A serine just after the first cysteine of a Cys-Ser-Ala-Cys motif is the landmark of this site. It belongs to the target, a thioredoxin domain-containing protein from Microbacteriaceae, and the binder is a nanobody. Every structure and binding outcome described here comes from computation rather than measurement.

Target sequence: MTVGRFLGTRPERGVPMSDPALVPGAALADAKVTTSDGRIVALSELLGGNPAVIHFMRTATCSACMAHGKVLGKLAEQGRLGTARVVFLTAGGAADAAQVEKVLTPPVAVAAVGADHSAFGLKRSGQFQQSATIVVDSDMVVRQATLAAMPHKSFDRVATIAAIDGMAAA

Starting nanobody: QVQLQESGGGLVQPGGSLRLSCAASGSIASLNYMGWYRQPPGKQREWVATILDEDIVAYADSVKGRFAISRDNAKNTVYLQMNDLKPEDTAVYYCNALSERGESWGQGTQVTVSS

Numbering runs sequentially along each chain, without an antibody scheme. The landmark is Ser63, in a target helix that continues through Ala64, Ala67 and Lys70. The binder meets this helix with framework residues Tyr37, Trp47 and Asp61 and CDR2 residues Thr50, Leu52 and Ala58. Its CDR1 reaches the target's His152, and its CDR3 reaches Arg58, Met150 and Pro151.

All mutations are in the binder. Each mutant is built on and compared with the template, the best design so far.

## Proline in CDR3

Gly102Pro brings a large drop in predicted affinity. The glycine only grazes the target's Gln127 and Phe128, and the mutant cannot be placed reliably on the target. Proline restricts the backbone and removes an amide hydrogen, so the loop may need a shape that it forbids. The starting design remains the template.

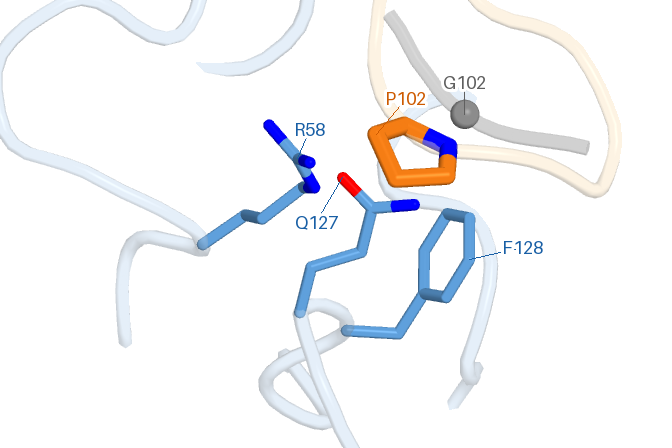
Gly102Pro laid onto the template's pose, with the old side chain in gray, the new one in orange and the target's Arg58, Gln127 and Phe128 in blue. These views use one predicted model apiece and draw its polar contacts as dashes; only those that persist from model to model count as bonds in the text.

## Charges in CDR2 and CDR3

Asp53Gly/Ser99Lys/Arg101Met is expected to lower affinity sharply. All three original residues are peripheral: Asp53 lies near the target's His152 and Lys153, Ser99 near Phe128 and Met150, and Arg101 near Gln127 and Phe128. No dependable pose emerges for the mutant. Losing an acid beside the target's lysine could contribute, but the three effects cannot be separated.

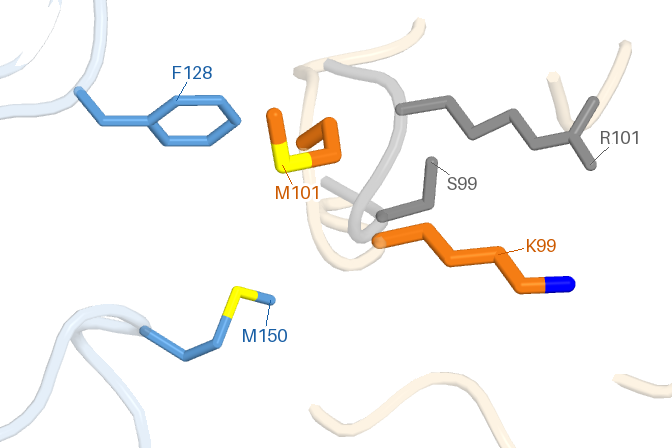
Arg101Met and Ser99Lys, shown with the target's Phe128 and Met150.

## Positions 98 and 103

For Leu98Gly/Glu103Ile, the computed verdict is detrimental. In CDR3, Leu98 rests against the target's Arg58, Met150 and Pro151, whereas glycine keeps no lasting contact. Position 103 trades slight contact with the target's Arg58 and Gln127 for slight contact with Thr59.

Elsewhere, the binder's Tyr37 gains packing against the target's Thr61, and the Ser99 backbone bonds to Arg58. However, hydrogen bonds are lost from the binder's Asn32 to His152 and from Tyr37 to the Ser63 backbone. Stripping the leucine from a largely nonpolar patch is a plausible cause of the decline, though it is not tested alone.

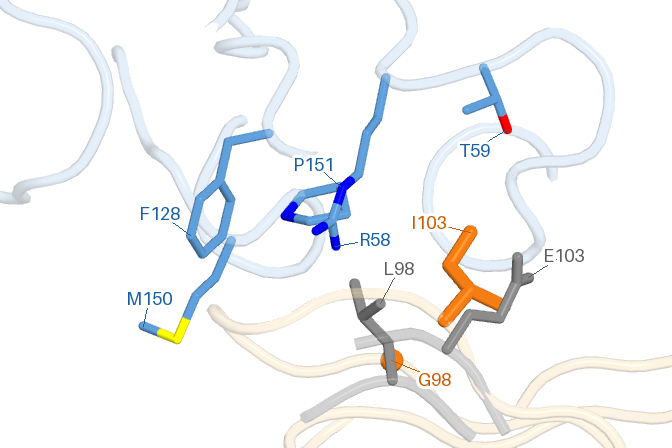
Leu98Gly and Glu103Ile beside the target's Arg58, Thr59, Phe128, Met150 and Pro151.

## Asparagine at position 33

Tyr33Asn registers a clear rise in predicted affinity. The CDR1 tyrosine lies against the target's Ala64 and His152, and asparagine keeps only the histidine contact. The contacts alone do not explain the gain, although a compact polar side chain may fit more comfortably here than an aromatic ring. This mutant becomes the template.

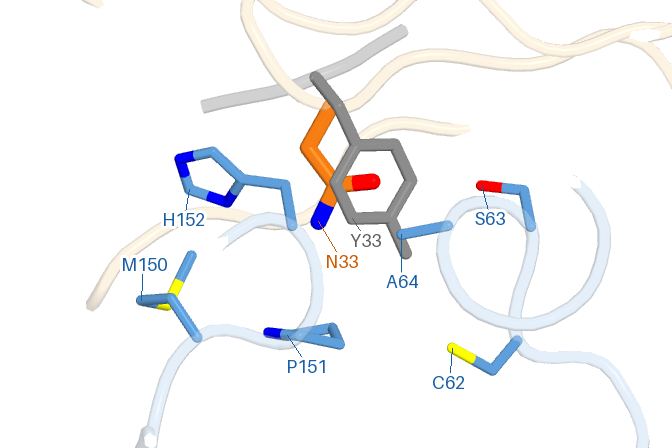
Tyr33Asn among the target's Ser63, Ala64, Met150, Pro151 and His152.

## CDR2 against the helix

Thr50Gly/Leu52Tyr is expected to weaken binding greatly. Thr50 hydrogen-bonds to the backbone of the target's Ser63 and fits against Ser63 and Ala67, while glycine merely brushes Ser63. Tyr52 keeps the leucine's contacts with the target's Ala64, Ala67 and His152 and adds His68.

The neighbors rearrange. The binder's Asn33 leaves His152 and bonds to the Ala64 backbone, Trp47 bonds to Ser63, and Leu98 meets Cys62, but Tyr37 loses both its hydrogen bond and its packing at Ser63. The new contacts apparently cannot replace the original grip on this serine. The template is unchanged.

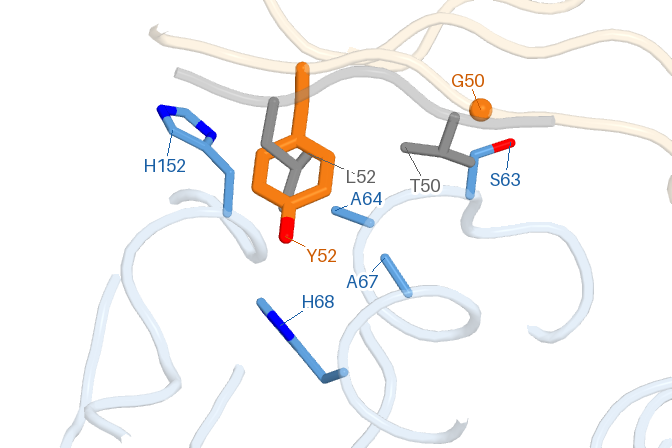
Leu52Tyr and Thr50Gly facing the target's Ser63, Ala64, Ala67, His68 and His152.

## Three small trims

The Tyr59Phe/Ser99Ala/Glu103Asp mutant is judged strongly detrimental to modelled binding. Position 59, in CDR2, stays in marginal contact with the target's Lys70. Ala99 exchanges the serine's light touch on Phe128 and Met150 for a hydrogen bond from its own backbone to the target's Arg58. The backbone of Glu103 bonds to the target's Gln127 in the template, but Asp103 loses this link and only skims Thr59 and Thr61. These shifts suggest that CDR3 settles differently, with no single mutation clearly responsible.

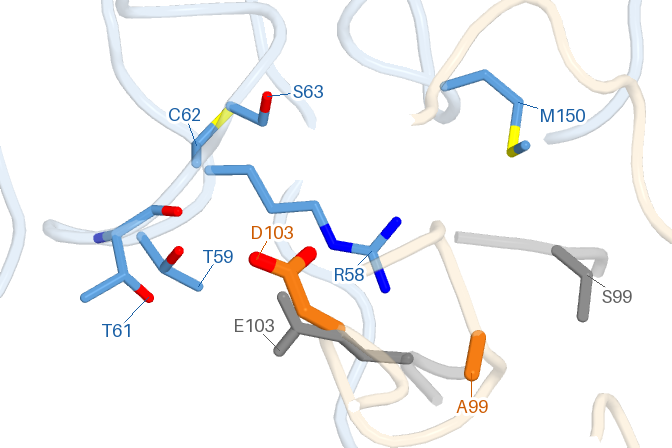
Glu103Asp and Ser99Ala near the target's Arg58, Thr59, Thr61 and Met150.

## Positions 33, 50 and 53

With Asn33Ile/Thr50Gln/Asp53Trp, predicted affinity falls steeply. In the template, Asn33 sits against the target's His152, Thr50 holds Ser63 and Ala67, and Asp53 forms a salt bridge with Lys153. The mutant has no trustworthy bound arrangement. Isoleucine removes a polar group, glutamine lengthens a closely fitted side chain, and tryptophan cannot form the salt bridge, so any of them could be at fault.

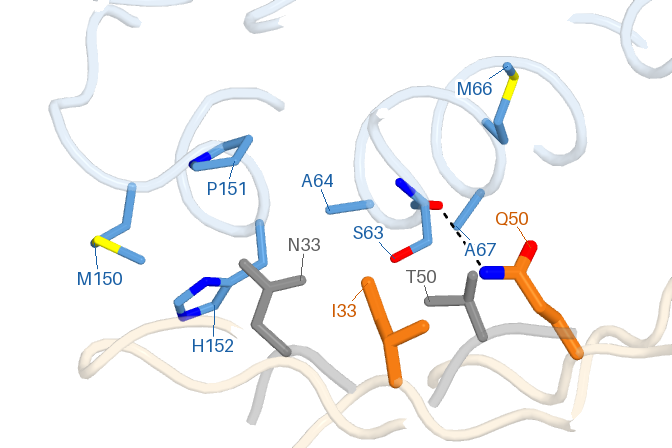
Thr50Gln and Asn33Ile with the target's Ser63, Ala64, Ala67 and His152.

## Proline on the Asn33 template

Gly102Pro, now combined with Asn33, is again expected to reduce affinity severely. The glycine's contact with the target's Gln127 and Phe128 is still faint, and the mutant's position is again unresolved. The same result on two backgrounds supports the inference that backbone shape matters here.

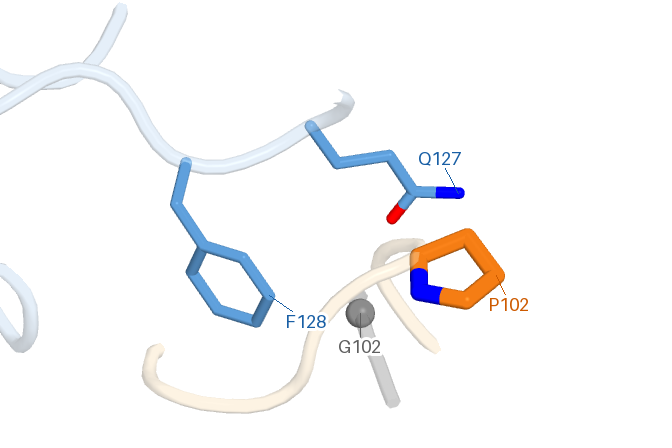
Gly102Pro laid onto the template's pose, next to the target's Gln127 and Phe128.

## Arginine at position 33

The computed verdict on Asn33Arg is heavily unfavorable. Asparagine lies against the target's His152, whereas the arginine mutant finds no convincing placement. Arginine is long and brings positive charge toward a region that includes the target's Lys153. Since asparagine also outperforms tyrosine, the position seems to prefer a short, neutral side chain.

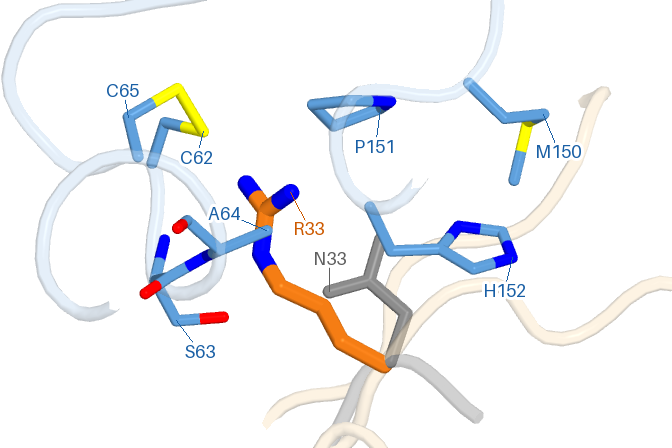
Asn33Arg laid onto the template's pose, among the target's Cys62, Ser63, Ala64, Pro151 and His152.

## Substitutions in all three loops

Met34Tyr/Thr50Leu/Glu103Trp shows a large loss of predicted affinity. Met34, in CDR1, has only glancing contact with the target's Ser63, Thr50 bonds to that serine's backbone, and the Glu103 backbone bonds to Gln127. How the mutant would sit is uncertain. Leucine lacks the threonine's hydroxyl, and the two aromatic rings may crowd the interface or distort the binder, but their shares are unknown.

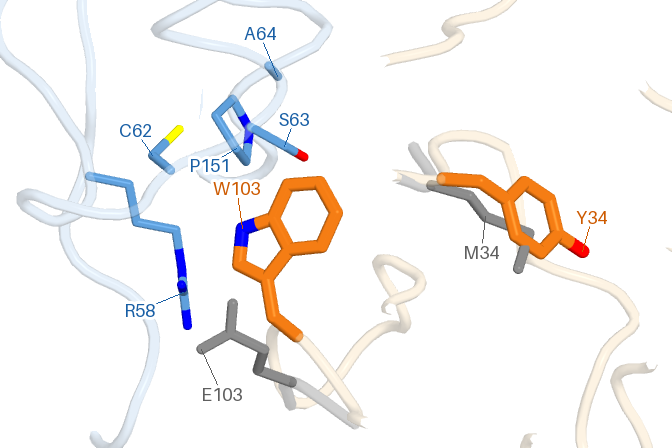
Glu103Trp and Met34Tyr laid onto the template's pose, with the target's Arg58, Ser63 and Pro151.

## An acid at position 99

Ser99Asp is expected to leave affinity essentially intact. Like serine, aspartate only skirts the target's Phe128 and Met150. The side chain is probably exposed enough to carry a charge without penalty or reward. The template keeps its serine.

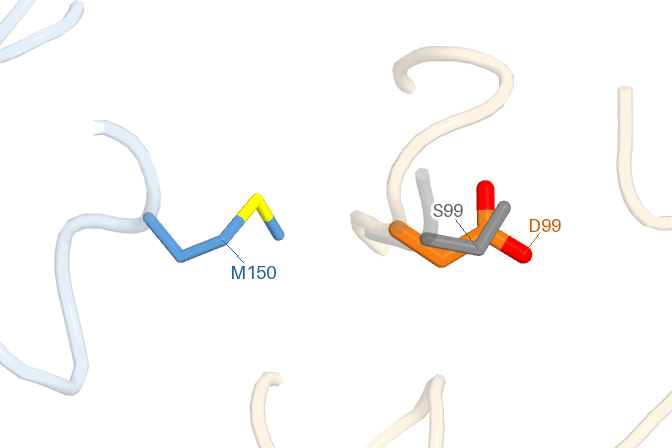
Ser99Asp beside the target's Met150.

## A hydroxyl at position 58

Ala58Ser is rated as strongly harmful to predicted binding. The CDR2 alanine nestles against the target's Ala67 and Lys70, while serine retains only Ala67. An alanine methyl and the hydrocarbon stem of a lysine can make a nonpolar seat, where a hydroxyl would give up water without finding a partner. That may explain why such a small change costs so much.

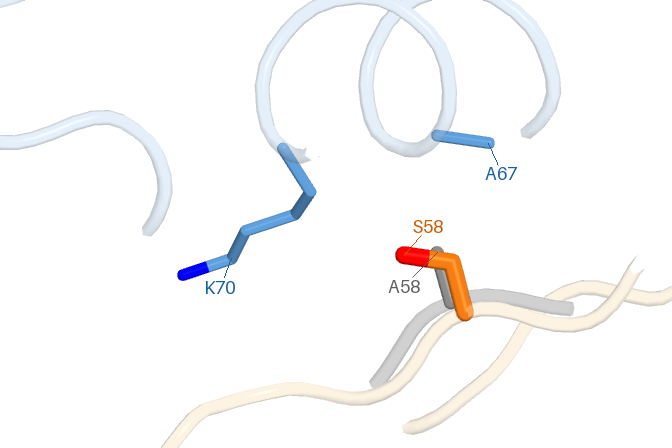
Ala58Ser against the target's Ala67 and Lys70.

## Positions 34 and 54

Met34Val/Glu54Gly gives a clear increase in predicted affinity. Valine, like methionine, makes only slight contact with the target's Ser63, and CDR2 position 54 has no persistent contact before or after. The gains appear elsewhere: the binder's Asn33 now hydrogen-bonds to the target's Ser63, and Glu103 forms a salt bridge with Arg58. The effect is presumably indirect, through the way the loops sit, and cannot be assigned to either mutation. Both join Asn33 in the template.

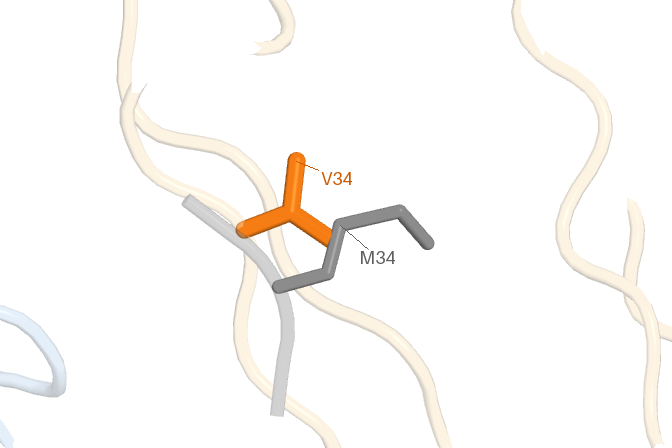
Met34Val, with no target residue close enough to be drawn.

## Phenylalanine at position 96

Asn96Phe is expected to cut affinity drastically. Asn96, at the base of CDR3, just reaches the target's Ser63, and no reliable complex is obtained with phenylalanine. The ring probably needs more room than is available near the serine.

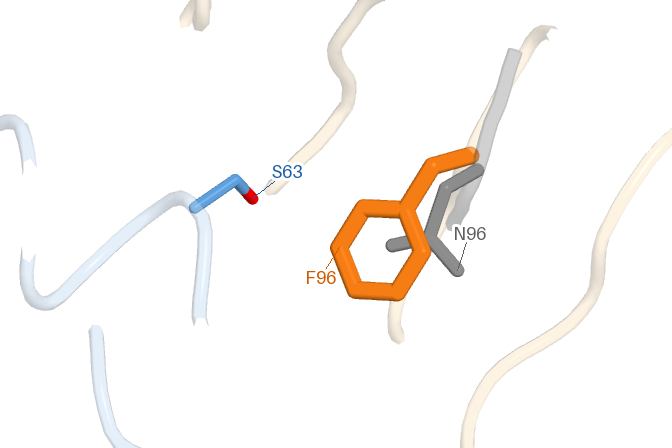
Asn96Phe laid onto the template's pose, near the target's Ser63.

## Aspartate at position 35

For Gly35Asp, the modelled verdict is severely detrimental. This CDR1 glycine also lies at the edge of contact with the target's Ser63, and the mutant's binding mode is left undefined. Aspartate would put both volume and charge into what is probably a confined space. A residue with little direct contact may matter for the room it leaves.

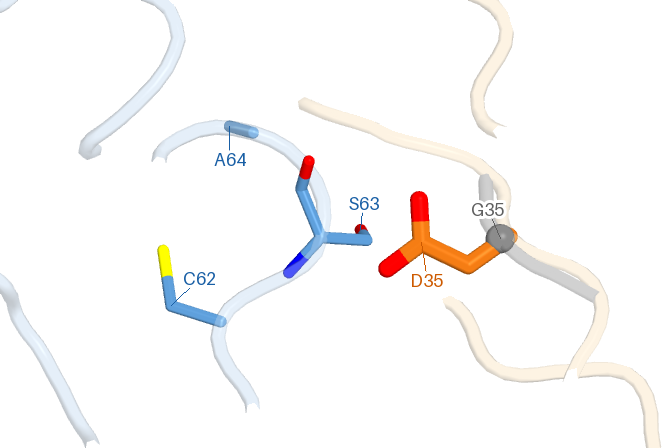
Gly35Asp laid onto the template's pose, by the target's Cys62, Ser63 and Ala64.

## Three conservative exchanges

Asp53Glu/Leu98Met/Ser99Thr moves predicted affinity clearly upward. The longer Glu53 keeps the salt bridge to the target's Lys153 and adds contact with His152. Met98 retains the target's Arg58 and Pro151 but reaches Phe128 in place of Met150, while Thr99 stays as peripheral as serine. In the framework, the hydrogen bond from Gln44 switches from the target's Gln99 to Lys102, and the binder's Arg45 backbone takes up Gln99.

Added reach with unchanged chemistry may account for the gain, though no mutation is isolated. All three enter the template.

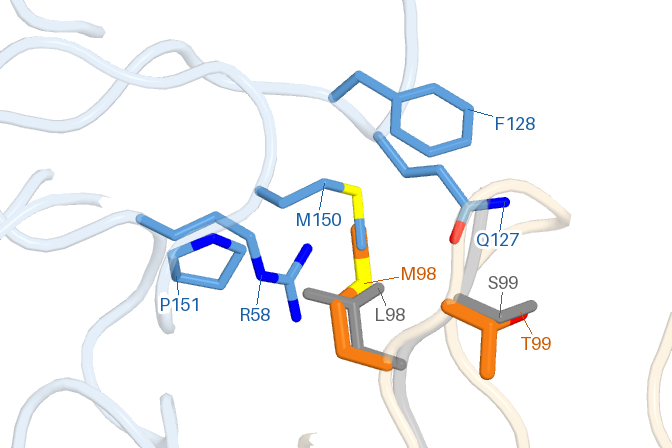
Leu98Met and Ser99Thr with the target's Arg58, Gln127, Phe128, Met150 and Pro151.

## Lysine and aromatics in CDR3

Met98Lys/Thr99Phe/Glu103Trp is expected to lower affinity by a wide margin. In the template, Met98 lies against the target's Arg58, Phe128 and Pro151, Thr99 grazes Phe128 and Met150, and Glu103 pairs with Arg58 while its backbone bonds to Gln127. The mutant yields no credible pose. Lysine would bring a positive charge beside the target's arginine just as tryptophan removes the opposing acid, and the added bulk may also interfere. None of these mutations is kept.

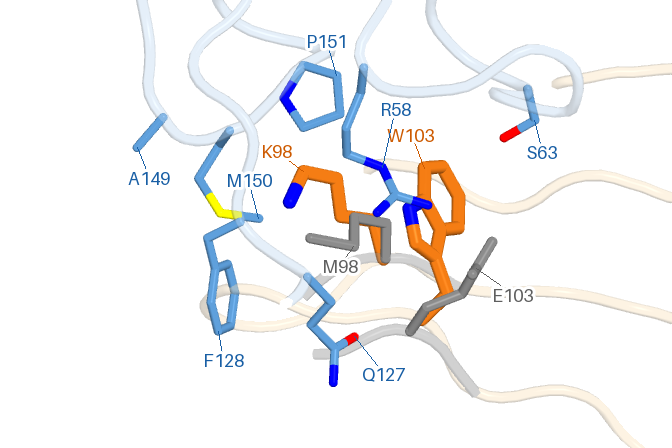
Glu103Trp and Met98Lys laid onto the template's pose, with the target's Arg58, Gln127, Phe128 and Pro151.

## What the target wants

The best design overall carries Tyr33Asn/Met34Val/Asp53Glu/Glu54Gly/Leu98Met/Ser99Thr. Its predicted binding is far better than that of the starting nanobody, and its interface is modelled with confidence.

Final nanobody: QVQLQESGGGLVQPGGSLRLSCAASGSIASLNNVGWYRQPPGKQREWVATILEGDIVAYADSVKGRFAISRDNAKNTVYLQMNDLKPEDTAVYYCNAMTERGESWGQGTQVTVSS

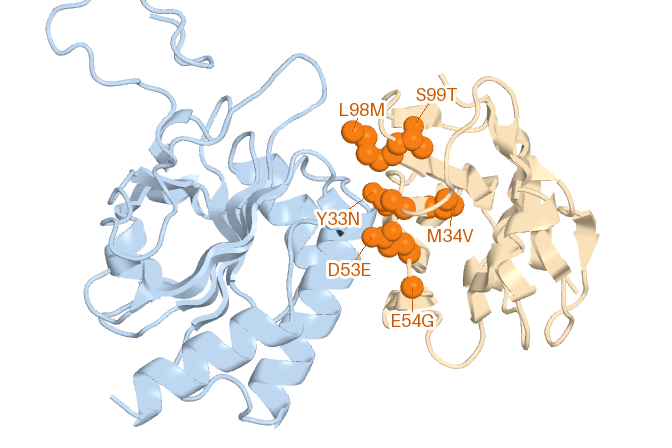
The whole final complex, with the target in pale blue, the binder in pale orange and the side chains that differ from the start as orange spheres.

The predictions favor a close, polar fit around the target's Ser63. The binder's Tyr37 and Thr50 bond to its backbone, and a short, neutral Asn33 bonds to the serine while also touching His152. Along the helix they favor nonpolar contact, with the binder's Ala58 against Ala67 and Lys70, Leu52 against Ala64, and Trp47 spanning Ser63, Met66, Lys70 and Val103. The framework residues are never varied, so their importance is inferred from contacts alone.

Around this center, the favored design answers positive charges with acids: the binder's Glu53 for Lys153, Asp61 for Lys70 and Glu103 for Arg58. A flexible hydrophobic side chain at binder position 98 covers the target's Phe128 and Pro151, and position 99 accepts small polar residues.

The single mutants argue against proline at binder position 102, arginine at 33, aspartate at 35, phenylalanine at 96 and serine at 58. Replacing Thr50 or Glu103 also accompanies weaker predicted binding every time, though always alongside other mutations.